# Reading a minibinder's interface with ribosome-binding factor A

Target, ribosome-binding factor A from Bacillota: MNIERVNSELQKRITDILRNDINDPRMDSLGIITIMEVQASSDLDNCKVYISVYGGEAKGNDAIKILQSMSNYIRKLLFERMKIRKVPFLTFHLDNTLDYVSKISSLIDETNKNKK

Starting binder: SELEMELEALEEIESMILQMTPANRVKISKMVLSKFIAYEFPDLVIDKMAEILQGFQEEYDYWNQ

The two are predicted to dock like this:
Amino acid sequence: MNIERVNSELQKRITDILRNDINDPRMDSLGIITIMEVQASSDLDNCKVYISVYGGEAKGNDAIKILQSMSNYIRKLLFERMKIRKVPFLTFHLDNTLDYVSKISSLIDETNKNKK
Amino acid sequence: SELEMELEALEEIESMILQMTPANRVKISKMVLSKFIAYEFPDLVIDKMAEILQGFQEEYDYWNQ
Repeated sequence: MNIERVNSELQKRITDILRNDINDPRMDSLGIITIMEVQASSDLDNCKVYISVYGGEAKGNDAIKILQSMSNYIRKLLFERMKIRKVPFLTFHLDNTLDYVSKISSLIDETNKNKK
Repeated sequence: SELEMELEALEEIESMILQMTPANRVKISKMVLSKFIAYEFPDLVIDKMAEILQGFQEEYDYWNQ
């Protein structure tokens, strides 16, 4: 089994489920959710799902809590729709790359100026 | 001291990088290392950042093989 193919399929299926199969009203507060990266362990015990949220009223950590509360339901749907030997448990993690890139750049520049 | 400030900045940068996806941890660590080299940060700081990048790269390669 090719883990890269499993990760790609998991990403596609989870995206579809979040878009089409969740009727929880808390989803309205999340805005646009994008699956940025999926990383399943080779034994398929666990899968890290990295997400970005845009335009929602909920803070990023609150969005993670909401998604994590749905993880068993999402896993059930994955089991019904995927042809893999087992479906991993899902943990959701916030991707804060864009929020931090400018902060990191500024900190480097600021530290460099203070060297003189 | 100037070195203390540079090492404190590195620790803060690492904590921010840990909030990213595994792929972006590698990408952003490379950008940080490049800036440290270009700005002529001390060898100790550059070496520590290179070790951080190596760790993220090895973790990424392990999960994507």

The site spans a target helix, from Thr97 to Asn114, and a neighbouring patch of strands and loop that includes Glu37, Gln39, Tyr50, Asp95 and Asn96. All structures and binding outcomes here are computed, not measured. Each variant swaps binder residues in the baseline, the best design so far.

## 1. E2D, E12H, Q65N

Binder Glu2 and Glu12 rest on target Lys115 and Leu107, while Gln65 grazes target Ile3. How do these swaps alter recognition?

Result: Predicted recognition is about unchanged, and the baseline stays. Asp2 still meets target Lys115, His12 only brushes Leu107, and Asn65 has no steady partner. These contacts seem peripheral.

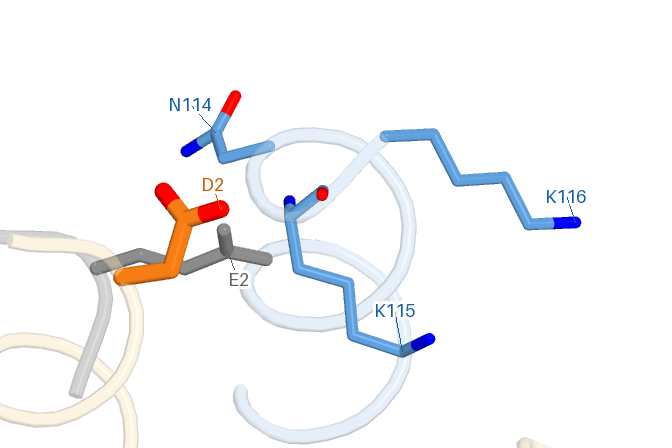
E2D beside target Lys115, with the old side chain gray, the new one orange and target residues blue. Dashes in these pictures mark polar contacts in a single prediction; the discussion ignores those that don't recur across predictions.

## 2. T21S, I37K, F56L

Binder Thr21, in a loop, lies against target Glu37, Tyr50 and Asp95, hydrogen-bonding to Glu37. Ile37 and Phe56 make no steady target contact. Does this variant weaken or strengthen the association?

Result: It greatly strengthens the predicted association and becomes the baseline. Ser21 keeps those contacts and adds side-chain and backbone hydrogen bonds to target Asp95, which binder Asn24 now also bonds. The other swaps remain off the interface, so this polar network is a plausible, though unisolated, cause.

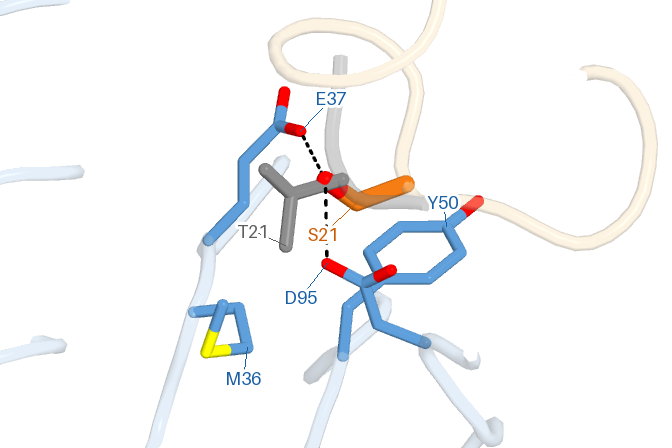
T21S among target Glu37, Tyr50 and Asp95.

## 3. P22E, Y39S, F41T

Binder Pro22 sits on target Glu37, Gln39 and Tyr50. Binder Tyr39 contacts target Ile108, Asp109, Asn112 and Lys115, and Phe41 covers Thr111 and Asn112. Do the swaps sacrifice binding strength?

Result: Yes, much predicted strength is lost. Glu22 forms a salt bridge with target Lys48, but Ser39 holds only a hydrogen bond to Asn112, and Thr41 hardly reaches the target. Removing three rings may cost more than the new pairing returns.

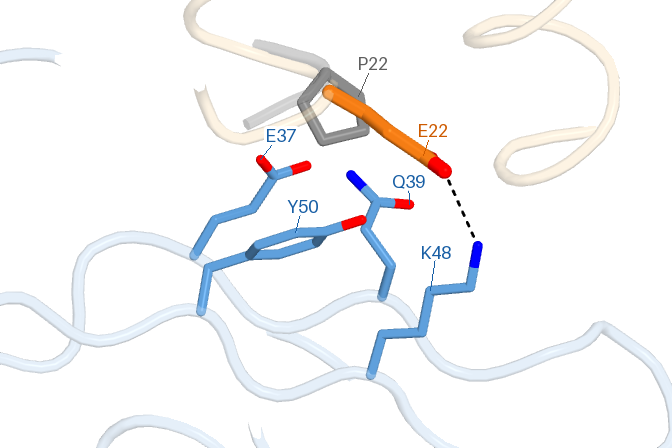
P22E near target Glu37, Lys48 and Tyr50.

## 4. M16I

Binder Met16, in the first helix, nestles against target Tyr100, Lys103 and Ile104. How does M16I alter recognition?

Result: Predicted recognition worsens. Ile16 touches the same residues, but nearby packing of binder Ala9 and Gln19 on the target is lost. Branching next to the backbone may fit this spot poorly.

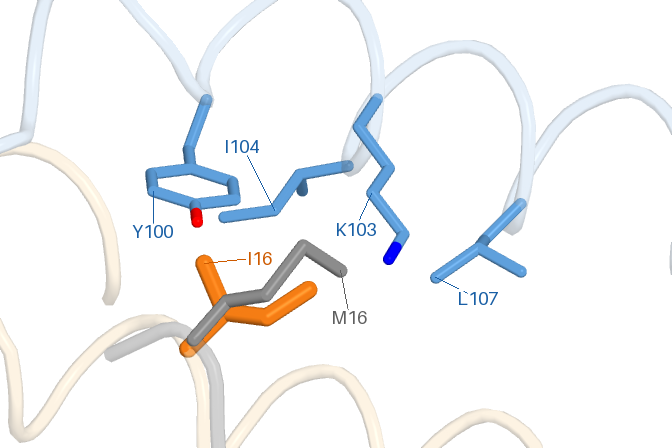
M16I against target Tyr100, Lys103 and Ile104.

## 5. I13D, I17M, Q19R

Binder Ile13 lies against target Ile104, Leu107 and Ile108, and Ile17 grazes Ile104. Gln19 contacts target Asn96 and Tyr100. Is the association weakened or strengthened?

Result: The predicted association is far weaker, with no reliable pose from which to read contacts. Placing aspartate's charge against a hydrophobic patch is the likeliest cause, though three swaps share the outcome.

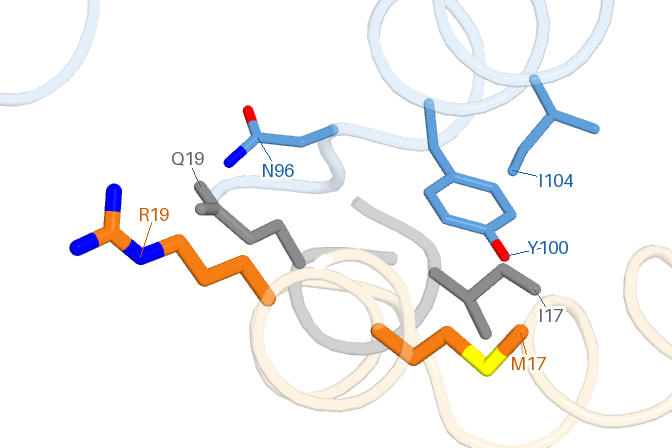
Q19R and I17M with target Asn96, Tyr100 and Ile104.

## 6. S21T

Binder Ser21 hydrogen-bonds to target Glu37 and Asp95. Does returning to threonine sacrifice strength?

Result: Yes, predicted strength falls. Thr21 keeps the bond to target Glu37, but both it and binder Asn24 lose their bonds to Asp95. The extra methyl probably disturbs the loop's fit, and this lone swap gives serine some of the credit for variant 2.

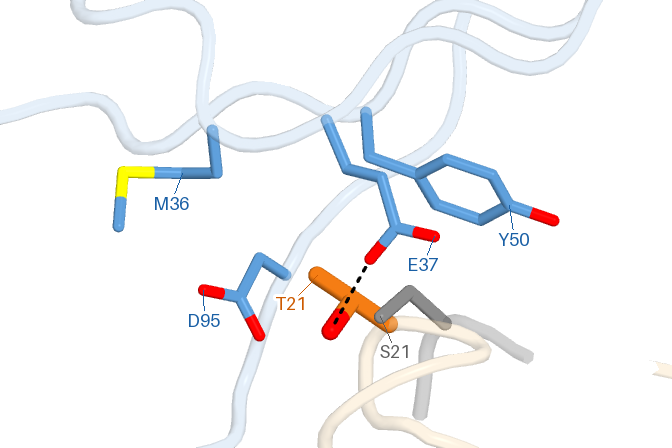
S21T beside target Glu37, Tyr50 and Asp95.

## 7. E6Y, Q19G, D47N

Binder Glu6 touches target Thr111. Gln19 bonds backbone to backbone with target Asn96 and leans on Tyr100, while Asp47 has no steady target partner. How does recognition change?

Result: Predicted recognition improves, making this the baseline. Tyr6 rests on target Thr111, joined by binder Met5. Gly19 gives up side-chain packing but adds a backbone hydrogen bond to target Asn96, and Asn47 stays off the interface. Either contact region could account for the gain.

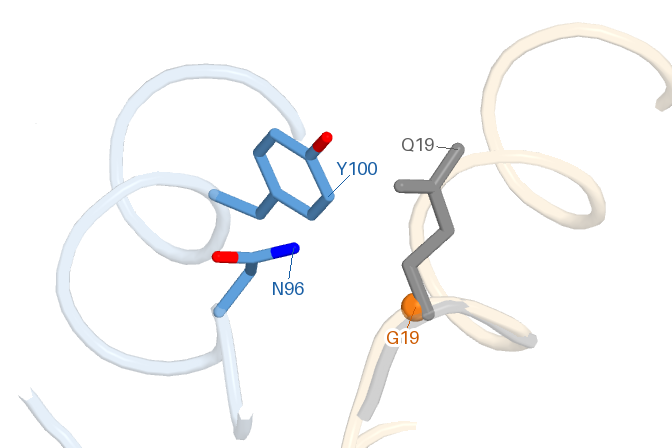
Q19G beside target Asn96 and Tyr100.

## 8. A9V, M20L, K35F

Binder Ala9 fits against target Leu107 and Thr111, Met20 against Thr97, and Lys35 against Ile108. Does this variant weaken or strengthen the association?

Result: It sharply weakens the predicted association. The new residues keep those partners, and Leu20 adds target Asn96 and Tyr100, but binder Met5 leaves Thr111 and Asn114. One possibility is that the bulkier Val9 props the helices apart.

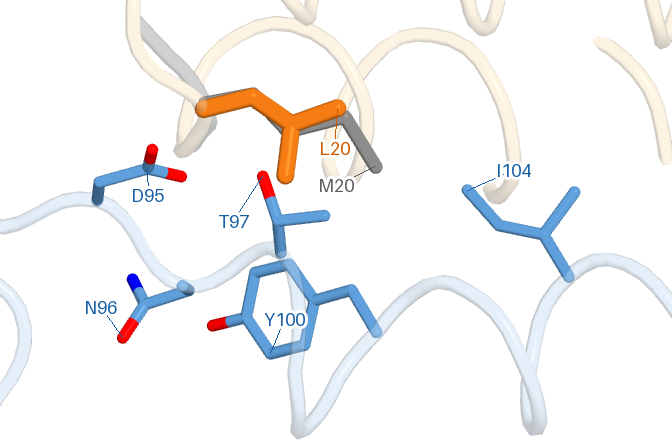
M20L near target Asn96, Thr97 and Tyr100.

## 9. F36P

Binder Phe36, in the second helix, packs against target Ile108. Does F36P sacrifice strength?

Result: Yes, predicted strength drops. Pro36 has no steady target contact, and binder Val32 and Tyr39 also leave Ile108, despite new contacts elsewhere. Proline lacks a backbone hydrogen-bond donor and probably distorts the helix, besides removing the aromatic ring.

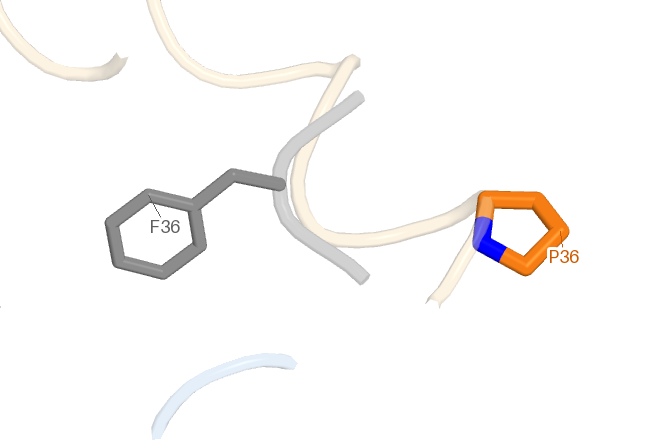
F36P with the old binder laid onto the new pose and no target residue close enough to draw.

## 10. Y6E, G19Q, S21G

Binder Tyr6 touches target Thr111, Gly19 bonds to Asn96, and Ser21 bridges Glu37 and Asp95. How do the swaps alter recognition?

Result: Predicted recognition is essentially unchanged, so the baseline stands. Glu6 still meets target Thr111. Gly21 retains only a backbone bond to Asp95, while Gln19 hydrogen-bonds to Asn96 and Tyr100. Gains may offset losses, but the serine hydroxyl appears dispensable in this combination.

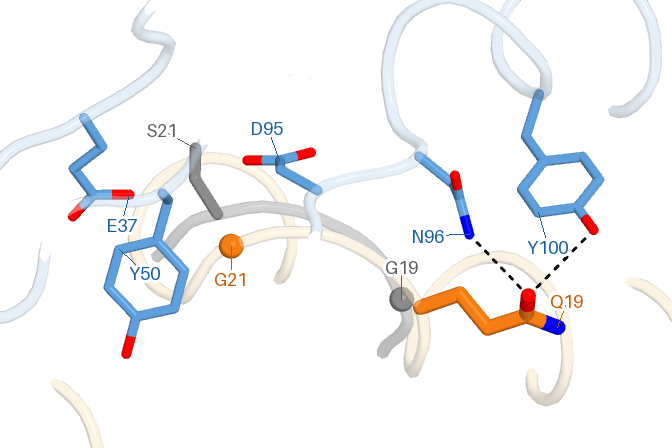
S21G and G19Q near target Glu37, Asp95, Asn96 and Tyr100.

## 11. M16L

Binder Met16 contacts target Tyr100, Lys103 and Ile104. Does M16L weaken or strengthen the association?

Result: Neither, in the prediction, and methionine stays. Leu16 keeps all those partners. Unlike isoleucine, leucine branches farther from the backbone, which suggests that shape matters here as well as hydrophobicity.

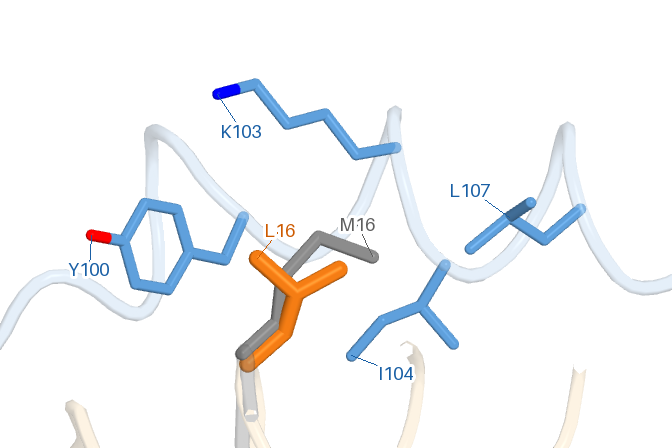
M16L against target Tyr100, Lys103 and Ile104.

## 12. E2Q, S21Y, A23H

Binder Glu2 skims target Lys115 and Lys116. Ser21 bonds to target Glu37 and Asp95, and Ala23's backbone to Glu37. Is strength sacrificed?

Result: Yes, predicted strength falls steeply. Gln2 packs on both target lysines and His23 keeps the backbone bond. Tyr21 reaches target Met36 but loses serine's side-chain bonds, and binder Asn24 releases Asp95. Since variant 10 tolerates similar losses, bulk is a likelier culprit.

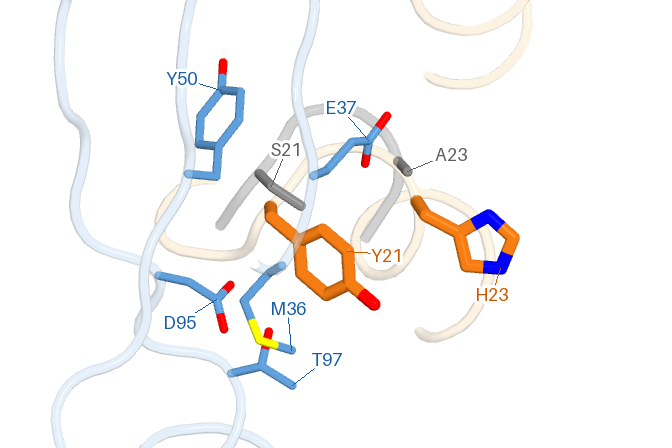
S21Y and A23H near target Met36, Glu37, Tyr50 and Asp95.

## 13. Y39T

Binder Tyr39 packs against target Ile108 and Asn112, bonding to Asp109 and, through the backbone, Lys115. How does Y39T alter recognition?

Result: Predicted recognition holds about level, and tyrosine stays. Thr39 hydrogen-bonds to target Asn112 and keeps the Lys115 bond, while binder Glu40 gains its own backbone bond to Lys115. Polar contacts apparently can replace the ring.

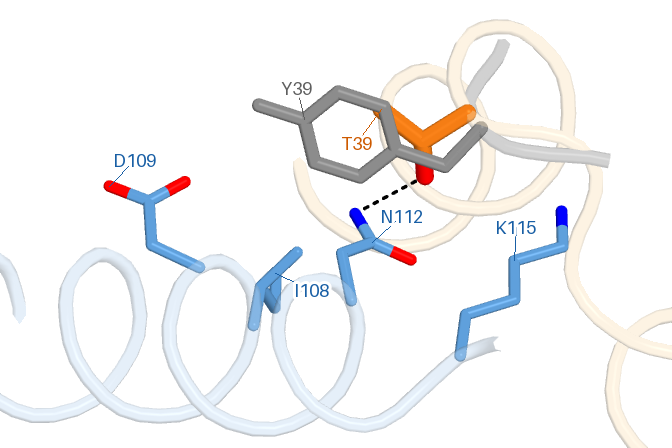
Y39T near target Ile108, Asp109, Asn112 and Lys115.

## 14. W63L

Binder Trp63, in the third helix, rests on target Gln39. Does W63L weaken or strengthen the association?

Result: It strengthens the predicted association and becomes the baseline. Leu63 still touches target Gln39, while binder Pro22 no longer does. The contacts do not explain the gain.

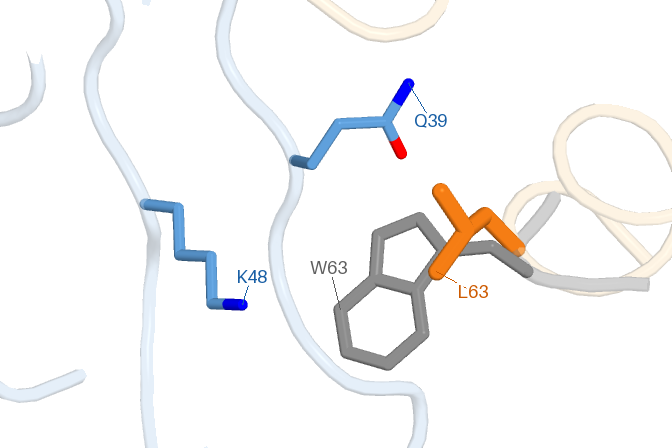
W63L near target Gln39 and Lys48.

## 15. M5A, P22E, Y39I

Binder Met5 covers target Thr111, Asn114 and Lys115, and Pro22 sits on Glu37 and Tyr50. Binder Tyr39 spans target Ile108, Asp109, Asn112 and Lys115. Is strength sacrificed?

Result: Yes, the predicted loss is large. Ala5 only grazes target Thr111, Ile39 keeps just Asn112 and Lys115, and Glu22 hydrogen-bonds to Tyr50 and, by its backbone, Glu37. P22E also features in variant 3, hinting that proline's rigidity matters or that an acid is unwelcome near target Glu37, but it is never isolated.

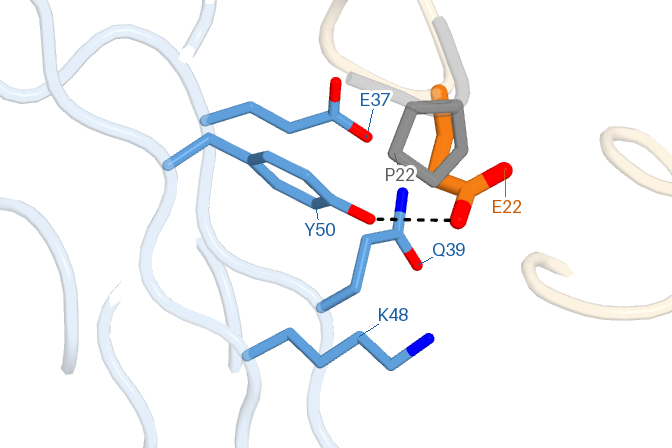
P22E among target Glu37, Gln39 and Tyr50.

## 16. M20H, S21Q, Q65W

Binder Met20 rests on target Thr97, Ser21 links Glu37 and Asp95, and Gln65 has no steady partner. How does recognition change?

Result: Predicted recognition is far worse, and the binder adopts a different pose. His20 now bonds to target Glu37 and Asp95, Gln21 contacts only Glu37, and Trp65 finds no steady partner. The altered loop probably cannot sit as before.

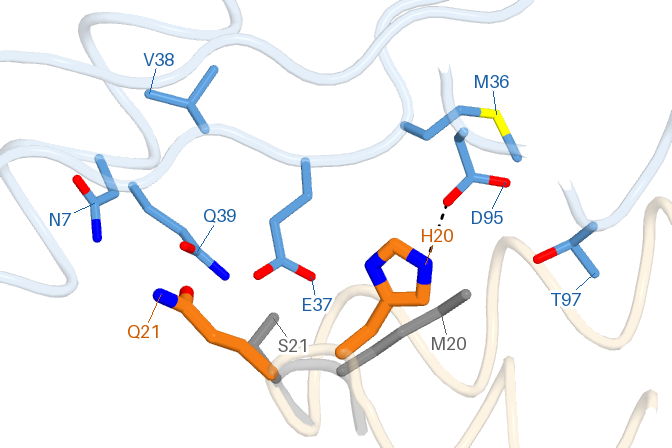
S21Q and M20H near target Glu37, Asp95 and Thr97, with the old binder laid onto the new pose.

## 17. G19Y

Binder Gly19 bonds backbone to backbone with target Asn96. Does G19Y weaken or strengthen the association?

Result: Neither, as modelled, so glycine stays. Tyr19 preserves the bond and adds packing on target Asn96 and Tyr100. The backbone seems to matter more here than the side chain.

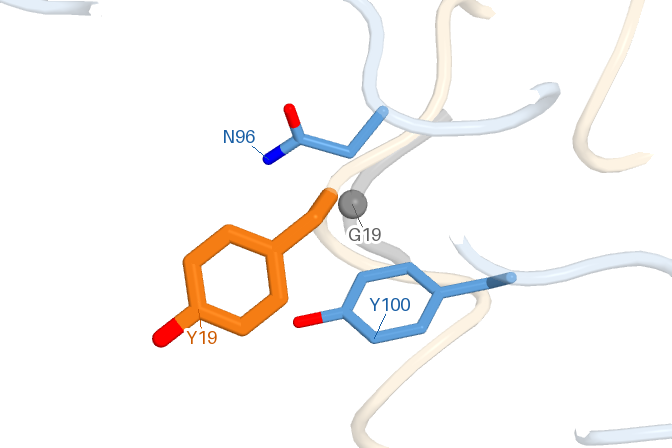
G19Y beside target Asn96 and Tyr100.

## 18. G19Q, A23S, L63W

Binder Gly19 and Ala23 make backbone bonds to target Asn96 and Glu37, and Leu63 touches target Gln39. Do the swaps sacrifice strength?

Result: Yes, predicted strength declines. Gln19 adds hydrogen bonds to target Asn96 and Tyr100, and Ser23 adds one to Glu37. However, Trp63 has no steady contact, and binder Met16 leaves target Lys103. Undoing W63L plausibly contributes, given variant 14.

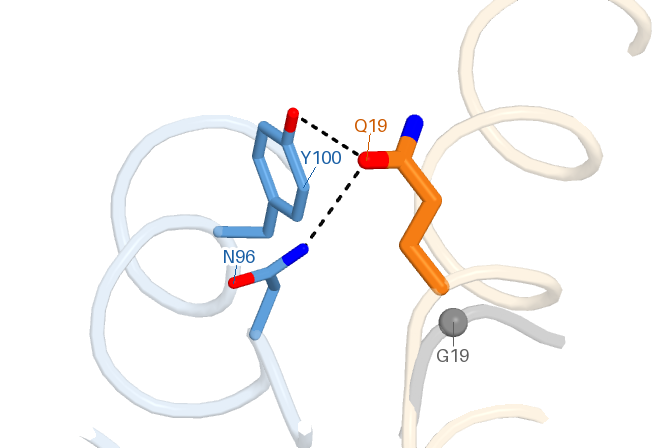
G19Q beside target Asn96 and Tyr100.

## What this target wants

The best design is variant 14: SELEMYLEALEEIESMILGMSPANRVKISKMVLSKFKAYEFPDLVINKMAEILQGLQEEYDYLNQ

It carries E6Y, Q19G, T21S, I37K, D47N, F56L and W63L, and is predicted to bind far better than the start.

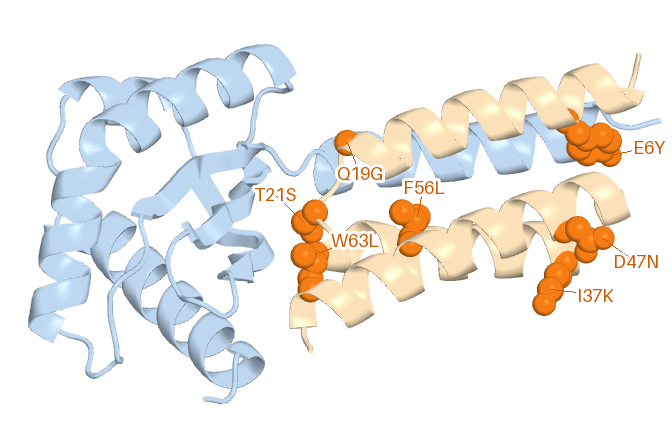
The final complex, with the target pale blue, the binder pale orange and side chains that differ from the start as orange spheres.

Along the target helix, the predictions favor hydrophobic cover for Ile104, Leu107 and Ile108, supplied by binder Ile13, Val32, Phe36 and methionine or leucine at 16. Small Ala9 and long Met5 appear worth keeping, though both change only alongside other swaps.

At target Glu37 and Asp95, the predictions favor a small residue at binder position 21, with serine preferred to threonine, supported by Met20, Pro22 and Asn24. Binder position 19 keeps its backbone bond to target Asn96 with very different side chains, 39 accepts tyrosine or threonine, and 63 does better with leucine than tryptophan.

The predictions argue against isoleucine at binder position 16 and proline at 36. Less certainly, since the swaps come in groups, they disfavor charge at 13, bulk at 21 and glutamate at 22.